# Editing a minibinder against elongation factor 1-beta

Target, elongation factor 1-beta from Halapricum: MAVSASTVDVTVTVTLWVPLDASGDLTSGVEAVLADGSDIAEPNVYDIDSVTPRATDIQVTAVVGLAVTVAAEGDGATEAREQVADTFGVMSVDRVRLE

Starting design, a 94-residue minibinder: SKEELFLEQVEELLEALKEIAEENEEDDHKIIKQYIPYVIEAAYVFFEKNGLDPDEGKQAELLDFLENLHEEASTLTWDEVVEKFEDFYEELKQ

Predicted complex (target, then binder):
């Protein structure tokens, strides 16, 4: 790949679903869902804003710190939002803030 | 009012639990026991975000009820869990 890449640290507010059979800890469950994102690393949950138990999963809105790989010359916040939003299990991204 | 917010949340948790019980045809007590901590966390997060003190009054009663339910969960069916929660909710409204 000829395009330079860089890592941006972001704080996101994200709504996602966690499988019911996760290891019993919502923080770990949220981090596991986000860690499956292609360009997402080191998820760290800062706060859980809401928890809605559902029939097949747990819907969680959380404030999470992430390291996201983006194009070096791009708009880091917009690209980070897109990468988080494209992650399987993420229902919506409410906020993104570059750290 | 805070009492109205509290009762609305308890009702929503009960309705969520009923949906889960209906969709889980097997009484897998491992899953039942794993689920109750999520209900506890949902209640606690709701209390914290809405200025309801989890250590006082009916909030504390709900959390104590849920902790006891969690301790019993390995011996309960989904129907029994729902029934206990419904009984608690009816007592709470009095």
């Amino acid at each position: 790949m000829a395009v330079s890449a860089s890592t941006v640290d972001v704080t996101v507010t994200v709504t996602l679903w966690v499988p019911l059979d996760a290891s019993g800890d919502l923080t770990s469950g949220v981090e596991a869902v986000l860690a499956d994102g292609s360009d997402i690393a080191e998820p760290n949950v800062y706060d859980i804003d809401s928890v809605t138990p559902r029939a097949t999963d747990i819907q969680v809105t959380a404030v999470v710190g992430l390291a996201v790989t983006v194009a070096a010359e791009g708009d880091g916040a917009t690209e980070a939002r897109e990468q988080v939003a494209d992650t399987f299990g993420v229902m919506s991204v409410d906020r993104v803030r570059l750290e | 009012s805070k009492e109205e917010l509290f009762l609305e949340q308890v009702e929503e948790l009960l309705e969520a639990l009923k949906e889960i019980a209906e969709e889980n045809e097997e009484d897998d007590h491992k899953i039942i026991k794993q689920y109750i901590p999520y209900v506890i966390e949902a209640a606690y997060v709701f209390f914290e975000k809405n200025g309801l003190d989890p250590d006082e009054g009916k909030q504390a009663e709900l959390l104590d009820f849920l902790e006891n339910l969690h301790e019993e969960a390995s011996t309960l069916t989904w129907d029994e869990v729902v029934e206990k929660f419904e009984d608690f909710y009816e007592e709470l409204k009095q």

The site combines a strand, target Asp47 to Pro53, with the loop that follows it and another running from Pro19 to Asp25. Target Leu20, Leu26, Val51, Pro53 and Ile58 offer a hydrophobic surface to binder helix 2, whose Lys49 forms salt bridges with target Asp47 and Asp49. Binder helix 1 rests against target Arg54 and Ala55. Every structure and binding outcome here is computed, not measured.

## 1. Ile20 to Ala, Tyr38 to Phe

In this binder, Ile20 to Ala with Tyr38 to Phe boosts predicted binding. On helix 1, Ala20 keeps target Ala55 but leaves Arg54. On helix 2, Phe38 adds target Leu20 to its packing against Leu26 and Ile58, and binder Tyr35 gains a hydrogen bond to the target Arg54 backbone. Removing the hydroxyl may suit this nonpolar patch, though neither edit is isolated. Both carry forward.

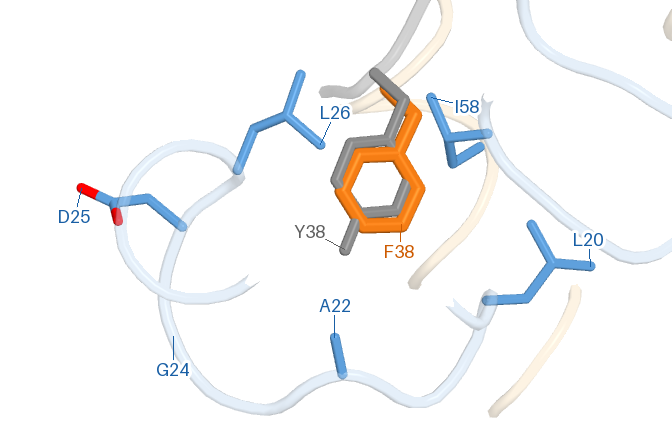
Tyr38 to Phe, old side chain gray and new orange, with target Leu20, Leu26 and Ile58 in blue. Dashes in these pictures mark polar contacts in a single prediction; a bond that most other predictions lack is treated as absent in the text.

## 2. Leu13 to Ala, Phe38 to Tyr

Leu13 to Ala with Phe38 to Tyr yields a looser predicted binder. Shortening residue 13 removes its packing on target Pro53, which binder Val39 now contacts. Tyr38 hydrogen-bonds to the target Ala22 backbone but gives up Leu20. The new bond apparently fails to repay the lost hydrophobic contact, and the mutant is dropped.

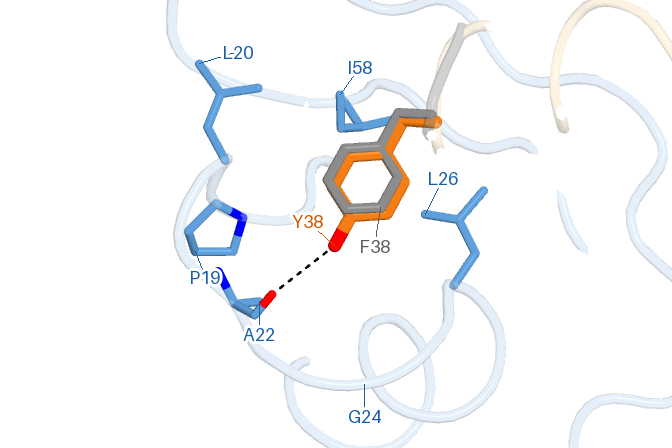
Phe38 to Tyr near target Leu20, Ala22, Leu26 and Ile58.

## 3. Ala20 to Gln

Relative to the best design so far, Ala20 to Gln is predicted to bind far worse. Steady packing on target Ala55 gives way to glancing contact with Leu20, Ala55 and Thr56. A long polar side chain probably fits poorly this close to the loop. Ala20 stays.

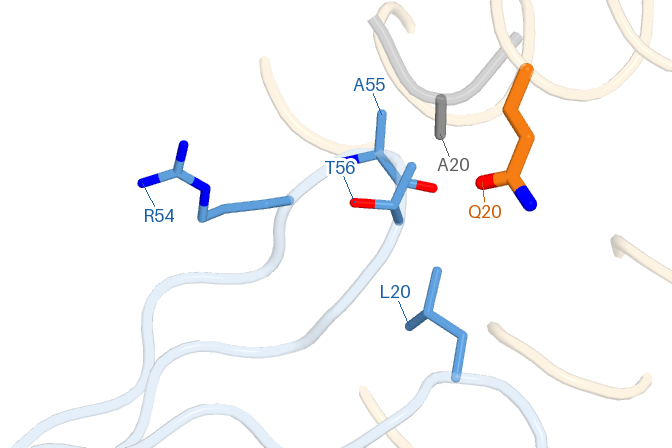
Ala20 to Gln beside target Leu20, Ala55 and Thr56.

## 4. Val39 to Leu, Glu48 to Lys

The computed affinity conferred by Val39 to Leu with Glu48 to Lys roughly equals that of the best design so far. Leucine settles against target Pro53, which valine only grazes, without evident benefit. Binder residue 48 makes no lasting contact with either charge. Neither edit is kept.

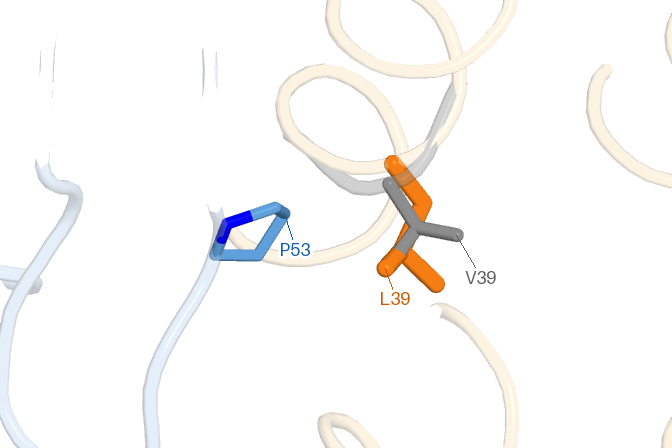
Val39 to Leu beside target Pro53.

## 5. Ala16 to Phe, Val45 to Arg

Ala16 to Phe with Val45 to Arg is expected to lower affinity sharply. Phe16 spreads from target Pro53 onto Thr52 and Arg54. Arg45 hydrogen-bonds to the target Ile48 backbone but abandons Ser50 and Val51. Binder Leu13 also leaves target Pro53, and binder Lys49 loses its salt bridge to target Asp47. The added bulk may unseat both helices, and the mutant is discarded.

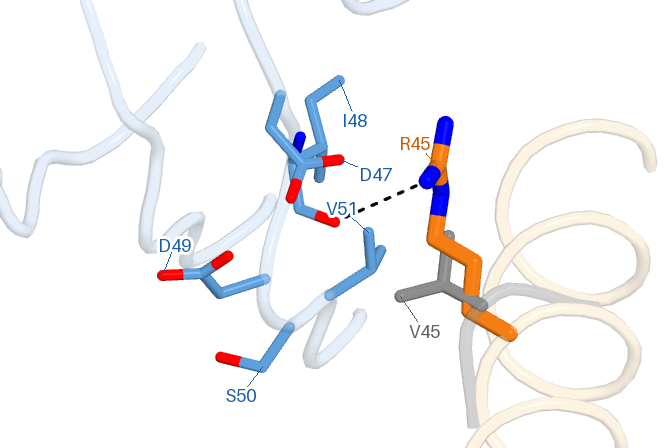
Val45 to Arg along target Asp47 to Val51.

## 6. Glu19 to Ala, Lys33 to Arg

In this binder, Glu19 to Ala with Lys33 to Arg improves modelled binding. Ala19 rests on target Ala55, which glutamate only brushes, while residue 33 has no steady contact before or after. Binder Val45 loses target Ile48. A methyl group plausibly suits the target alanine better than a carboxylate does, but the credit cannot be divided. Both edits carry forward.

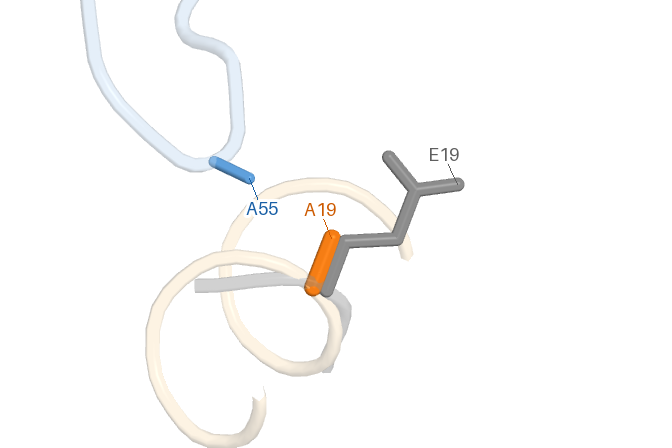
Glu19 to Ala beside target Ala55.

## 7. Phe38 to Trp, Ala42 to Val

Phe38 to Trp with Ala42 to Val yields a much looser predicted binder. Tryptophan keeps the old partners, adds target Val18, Ala22 and Asp25, and hydrogen-bonds to the Leu20 backbone. Val42 remains on target Val51 and Pro53. However, binder Ala19, Glu23 and Ile31 lose target Ala55, Thr56 and Asp21, respectively. Extra bulk at the centre may lift the edges away. Neither edit is kept.

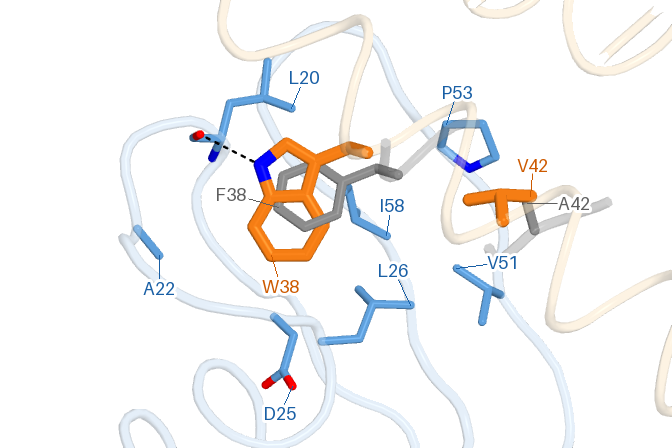
Phe38 to Trp and Ala42 to Val among target Leu20, Leu26, Val51, Pro53 and Ile58.

## 8. Val81 to Ala

Relative to the best design so far, Val81 to Ala is predicted to bind about the same. This helix 4 position lies away from the target. Binder Ile31 loses target Asp21, and binder Gln34 its hydrogen bond to target Ala22, suggesting that these contacts are dispensable. Val81 stays.

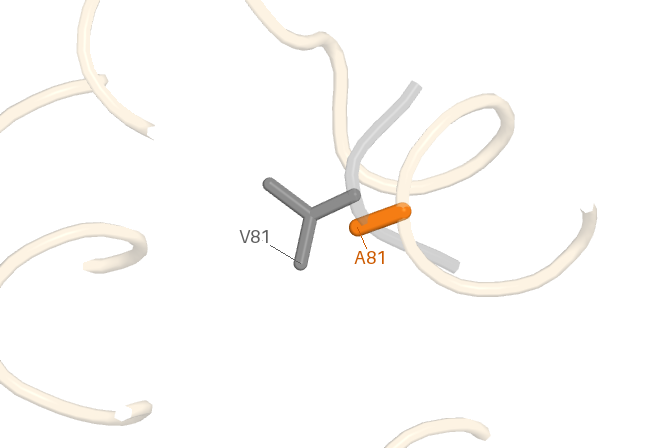
Val81 to Ala, with no target residue near enough to draw.

## 9. Tyr35 to Thr

The predicted affinity conferred by Tyr35 to Thr falls far below that of the best design so far. Tyrosine lies against target Leu20, Pro53 and Ile58 while hydrogen-bonding to the Arg54 backbone. The mutant cannot be placed reliably on the target, presumably because threonine is too short for either job. Tyr35 stays.

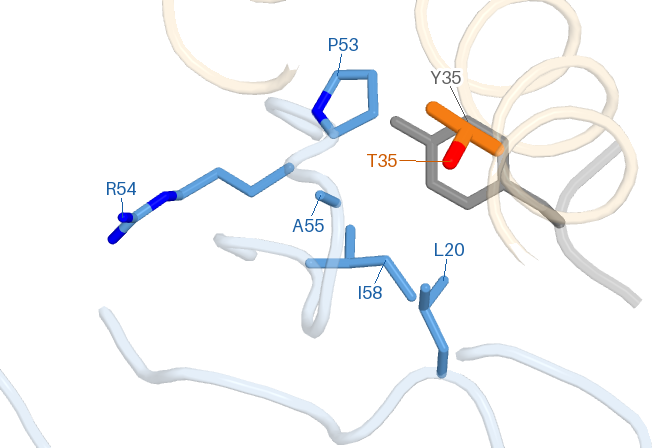
Tyr35 to Thr near target Leu20, Pro53, Arg54 and Ile58.

## 10. Ala19 to Thr, Ile31 to Leu

Ala19 to Thr with Ile31 to Leu is expected to lower affinity. Thr19 only skims target Ala55, and binder residue 31 shifts from target Asp21 to Leu20. Binder Ala16, Ala20 and Glu23 lose target Pro53, Ala55 and Thr56, respectively. Helix 1 seems to sit less closely, though either edit could be responsible. Both are dropped.

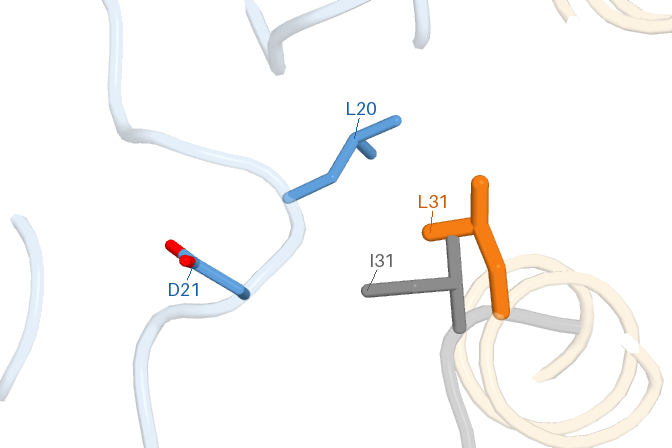
Ile31 to Leu beside target Leu20 and Asp21.

## 11. Phe38 to Ile, Val45 to Tyr

In this binder, Phe38 to Ile with Val45 to Tyr reduces predicted binding. Ile38 exchanges target Leu26 for Ser23 and Pro53, while Tyr45 exchanges target Ser50 for Ile48. Binder Ala20, Ile31 and Gln34 lose contacts with the target loops. Shape therefore seems to matter as well as hydrophobicity. The mutant is set aside.

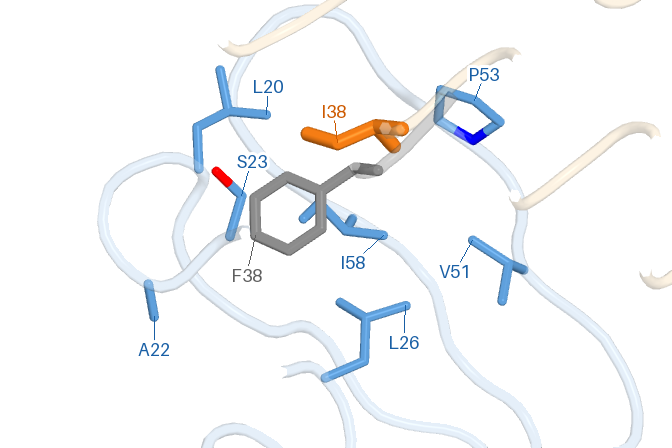
Phe38 to Ile among target Leu20, Ser23, Leu26, Pro53 and Ile58.

## 12. Phe38 to Asp, Glu41 to Lys

Phe38 to Asp with Glu41 to Lys yields a far looser modelled binder. Asp38 retains only target Ile58, and Lys41 merely grazes target Leu26, where glutamate packs. Helix 1 also loses contacts with target Pro53, Ala55 and Thr56. Placing a carboxylate against a hydrophobic patch is probably costly, although the charge reversal may contribute. Neither edit is kept.

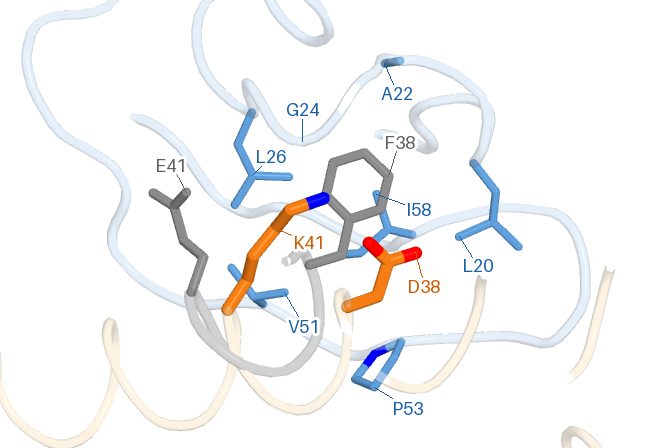
Phe38 to Asp and Glu41 to Lys near target Leu20, Leu26 and Ile58.

## 13. Ala42 to Ser, Val45 to Pro

Relative to the best design so far, Ala42 to Ser with Val45 to Pro is predicted to bind far worse. Ser42 still meets target Val51 and Pro53, but Pro45 hardly reaches the strand, and binder Lys49 loses its salt bridge to target Asp47. Proline may distort helix 2, while serine brings a hydroxyl to nonpolar neighbours. Both are dropped.

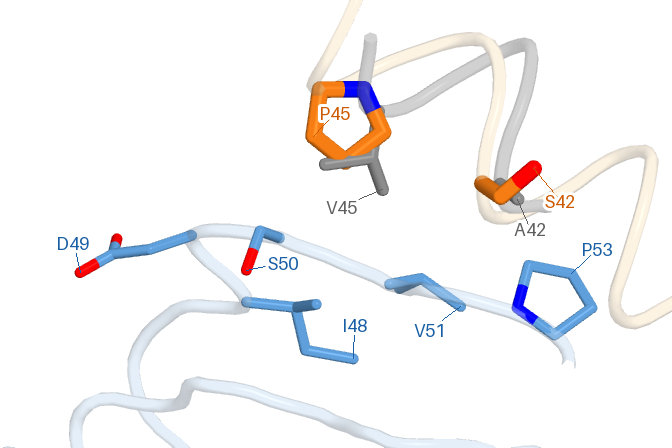
Ala42 to Ser and Val45 to Pro along target Ile48, Ser50, Val51 and Pro53.

## 14. Gln34 to Leu

The computed affinity conferred by Gln34 to Leu about matches that of the best design so far. Glutamine touches target Asp21 and hydrogen-bonds to the Ala22 backbone, whereas leucine only brushes target Leu20 and Asp21. That bond may be worth little because water can replace it. Gln34 stays.

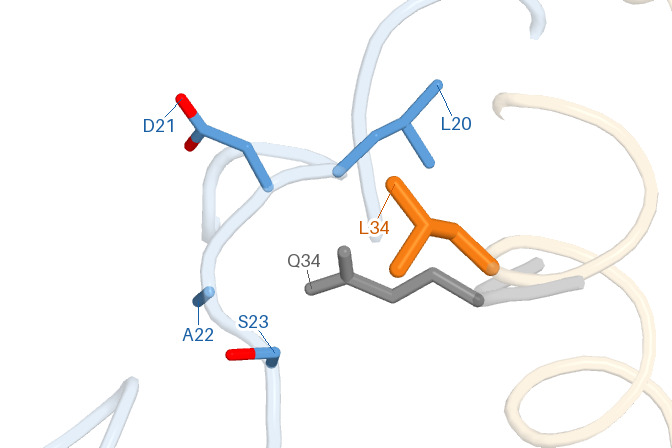
Gln34 to Leu beside target Leu20 to Ser23.

## 15. Tyr35 to Phe

Tyr35 to Phe in the binder is expected to lower affinity greatly. The ring keeps target Leu20 and Pro53 but loses Ile58 and the hydrogen bond to the Arg54 backbone. Binder Ala20 leaves target Ala55, and binder Ile31 and Gln34 leave target Asp21. Only a hydroxyl is removed, so its bond likely positions both the ring and the surrounding interface. Tyr35 stays.

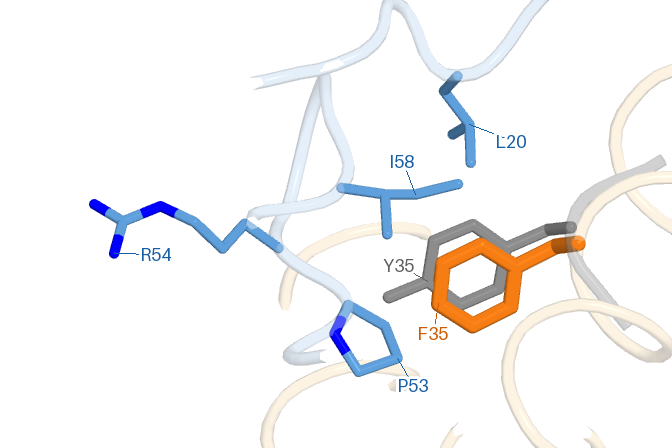
Tyr35 to Phe among target Leu20, Pro53, Arg54 and Ile58.

## 16. Ala16 to Leu, Ala42 to Met

In this binder, Ala16 to Leu with Ala42 to Met severely reduces predicted binding. Both alanines lie against target Pro53, and Ala42 also meets target Val51. No dependable bound arrangement emerges for the mutant, suggesting that at least one position lacks room for a long side chain. Both alanines stay.

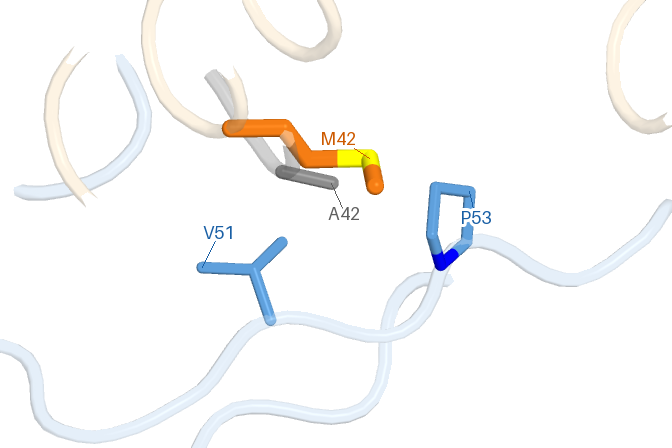
Ala42 to Met beside target Val51 and Pro53.

## 17. Pro37 to Leu

Pro37 to Leu, applied to this binder, yields a much tighter predicted complex. Proline makes no steady contact, and leucine only grazes target Gly24 and Asp25, so direct packing hardly explains the gain. Nearby, binder Gln34 trades packing on target Asp21 for a hydrogen bond to the Gly24 backbone, and binder Val39 settles on target Pro53.

Replacing proline restores a backbone amide hydrogen, which may let helix 2 form and seat more regularly. Any such benefit apparently outweighs bringing binder Glu41 near the like charge of target Asp25. The edit carries forward.

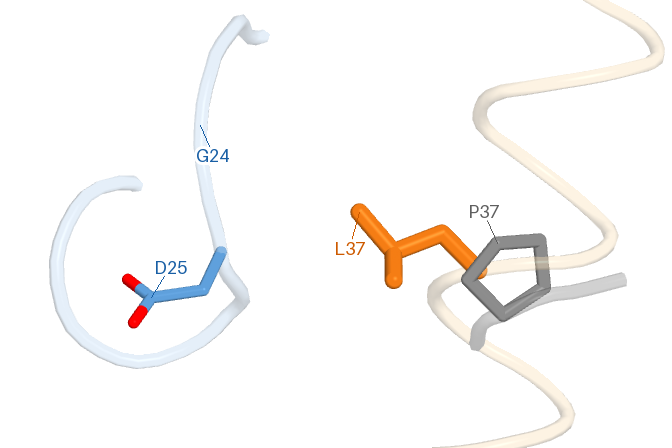
Pro37 to Leu beside target Gly24 and Asp25.

## 18. Tyr35 to Leu, Val45 to Met

Relative to the best design so far, Tyr35 to Leu with Val45 to Met is predicted to bind far worse. The mutant has no reliable placement on the target. Leucine cannot supply tyrosine's hydrogen bond to target Arg54, a likely cause given the other edits here, though methionine may also disturb packing on target Ile48, Ser50 and Val51. Neither edit is kept.

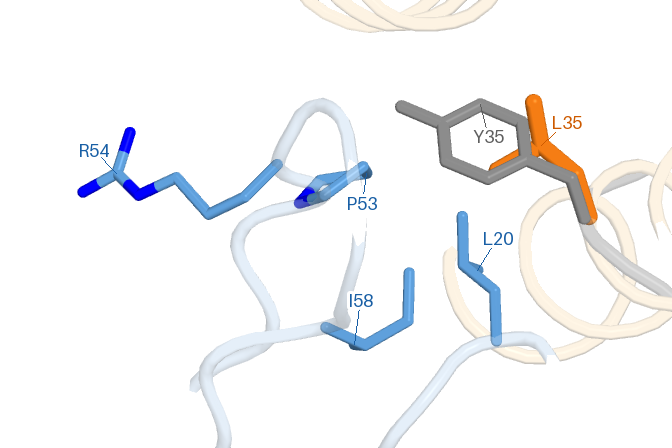
Tyr35 to Leu near target Leu20, Pro53, Arg54 and Ile58.

## The final design

The best design overall is mutant 17: SKEELFLEQVEELLEALKAAAEENEEDDHKIIRQYILFVIEAAYVFFEKNGLDPDEGKQAELLDFLENLHEEASTLTWDEVVEKFEDFYEELKQ

It carries Glu19 to Ala, Ile20 to Ala, Lys33 to Arg, Pro37 to Leu and Tyr38 to Phe. Its interface is modelled with confidence, and it is predicted to bind far better than the start.

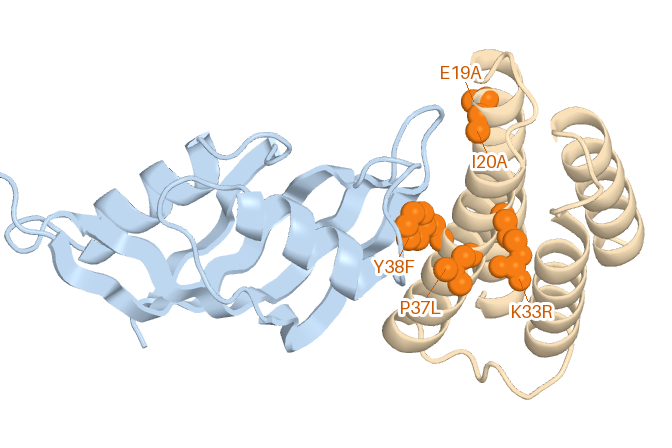
The final complex, target pale blue and binder pale orange, with changed side chains as orange spheres.

## What this target wants

The predictions favor tyrosine at binder position 35, with its ring on target Leu20, Pro53 and Ile58 and its hydroxyl bonded to the Arg54 backbone. Even phenylalanine is a poor substitute. They also strongly favor leucine over proline at binder position 37, probably for the sake of the helix.

Elsewhere on helix 2, the favored design has Phe38 against target Leu26 and Ile58, a small Ala42 against target Val51 and Pro53, and a compact Val45 along the strand, though all three preferences rest on paired edits. Binder Lys49 complements target Asp47 and Asp49 but is never varied. On helix 1, the favored side chains are alanines at 16, 19 and 20, close to target Pro53 and Ala55.

The predictions argue against glutamine at binder position 20 and, less directly, against bulk at 16 and 42, charge at 38, and proline or long side chains at 45. A larger side chain that gains contacts locally can still accompany a weaker predicted complex when its neighbours lose theirs.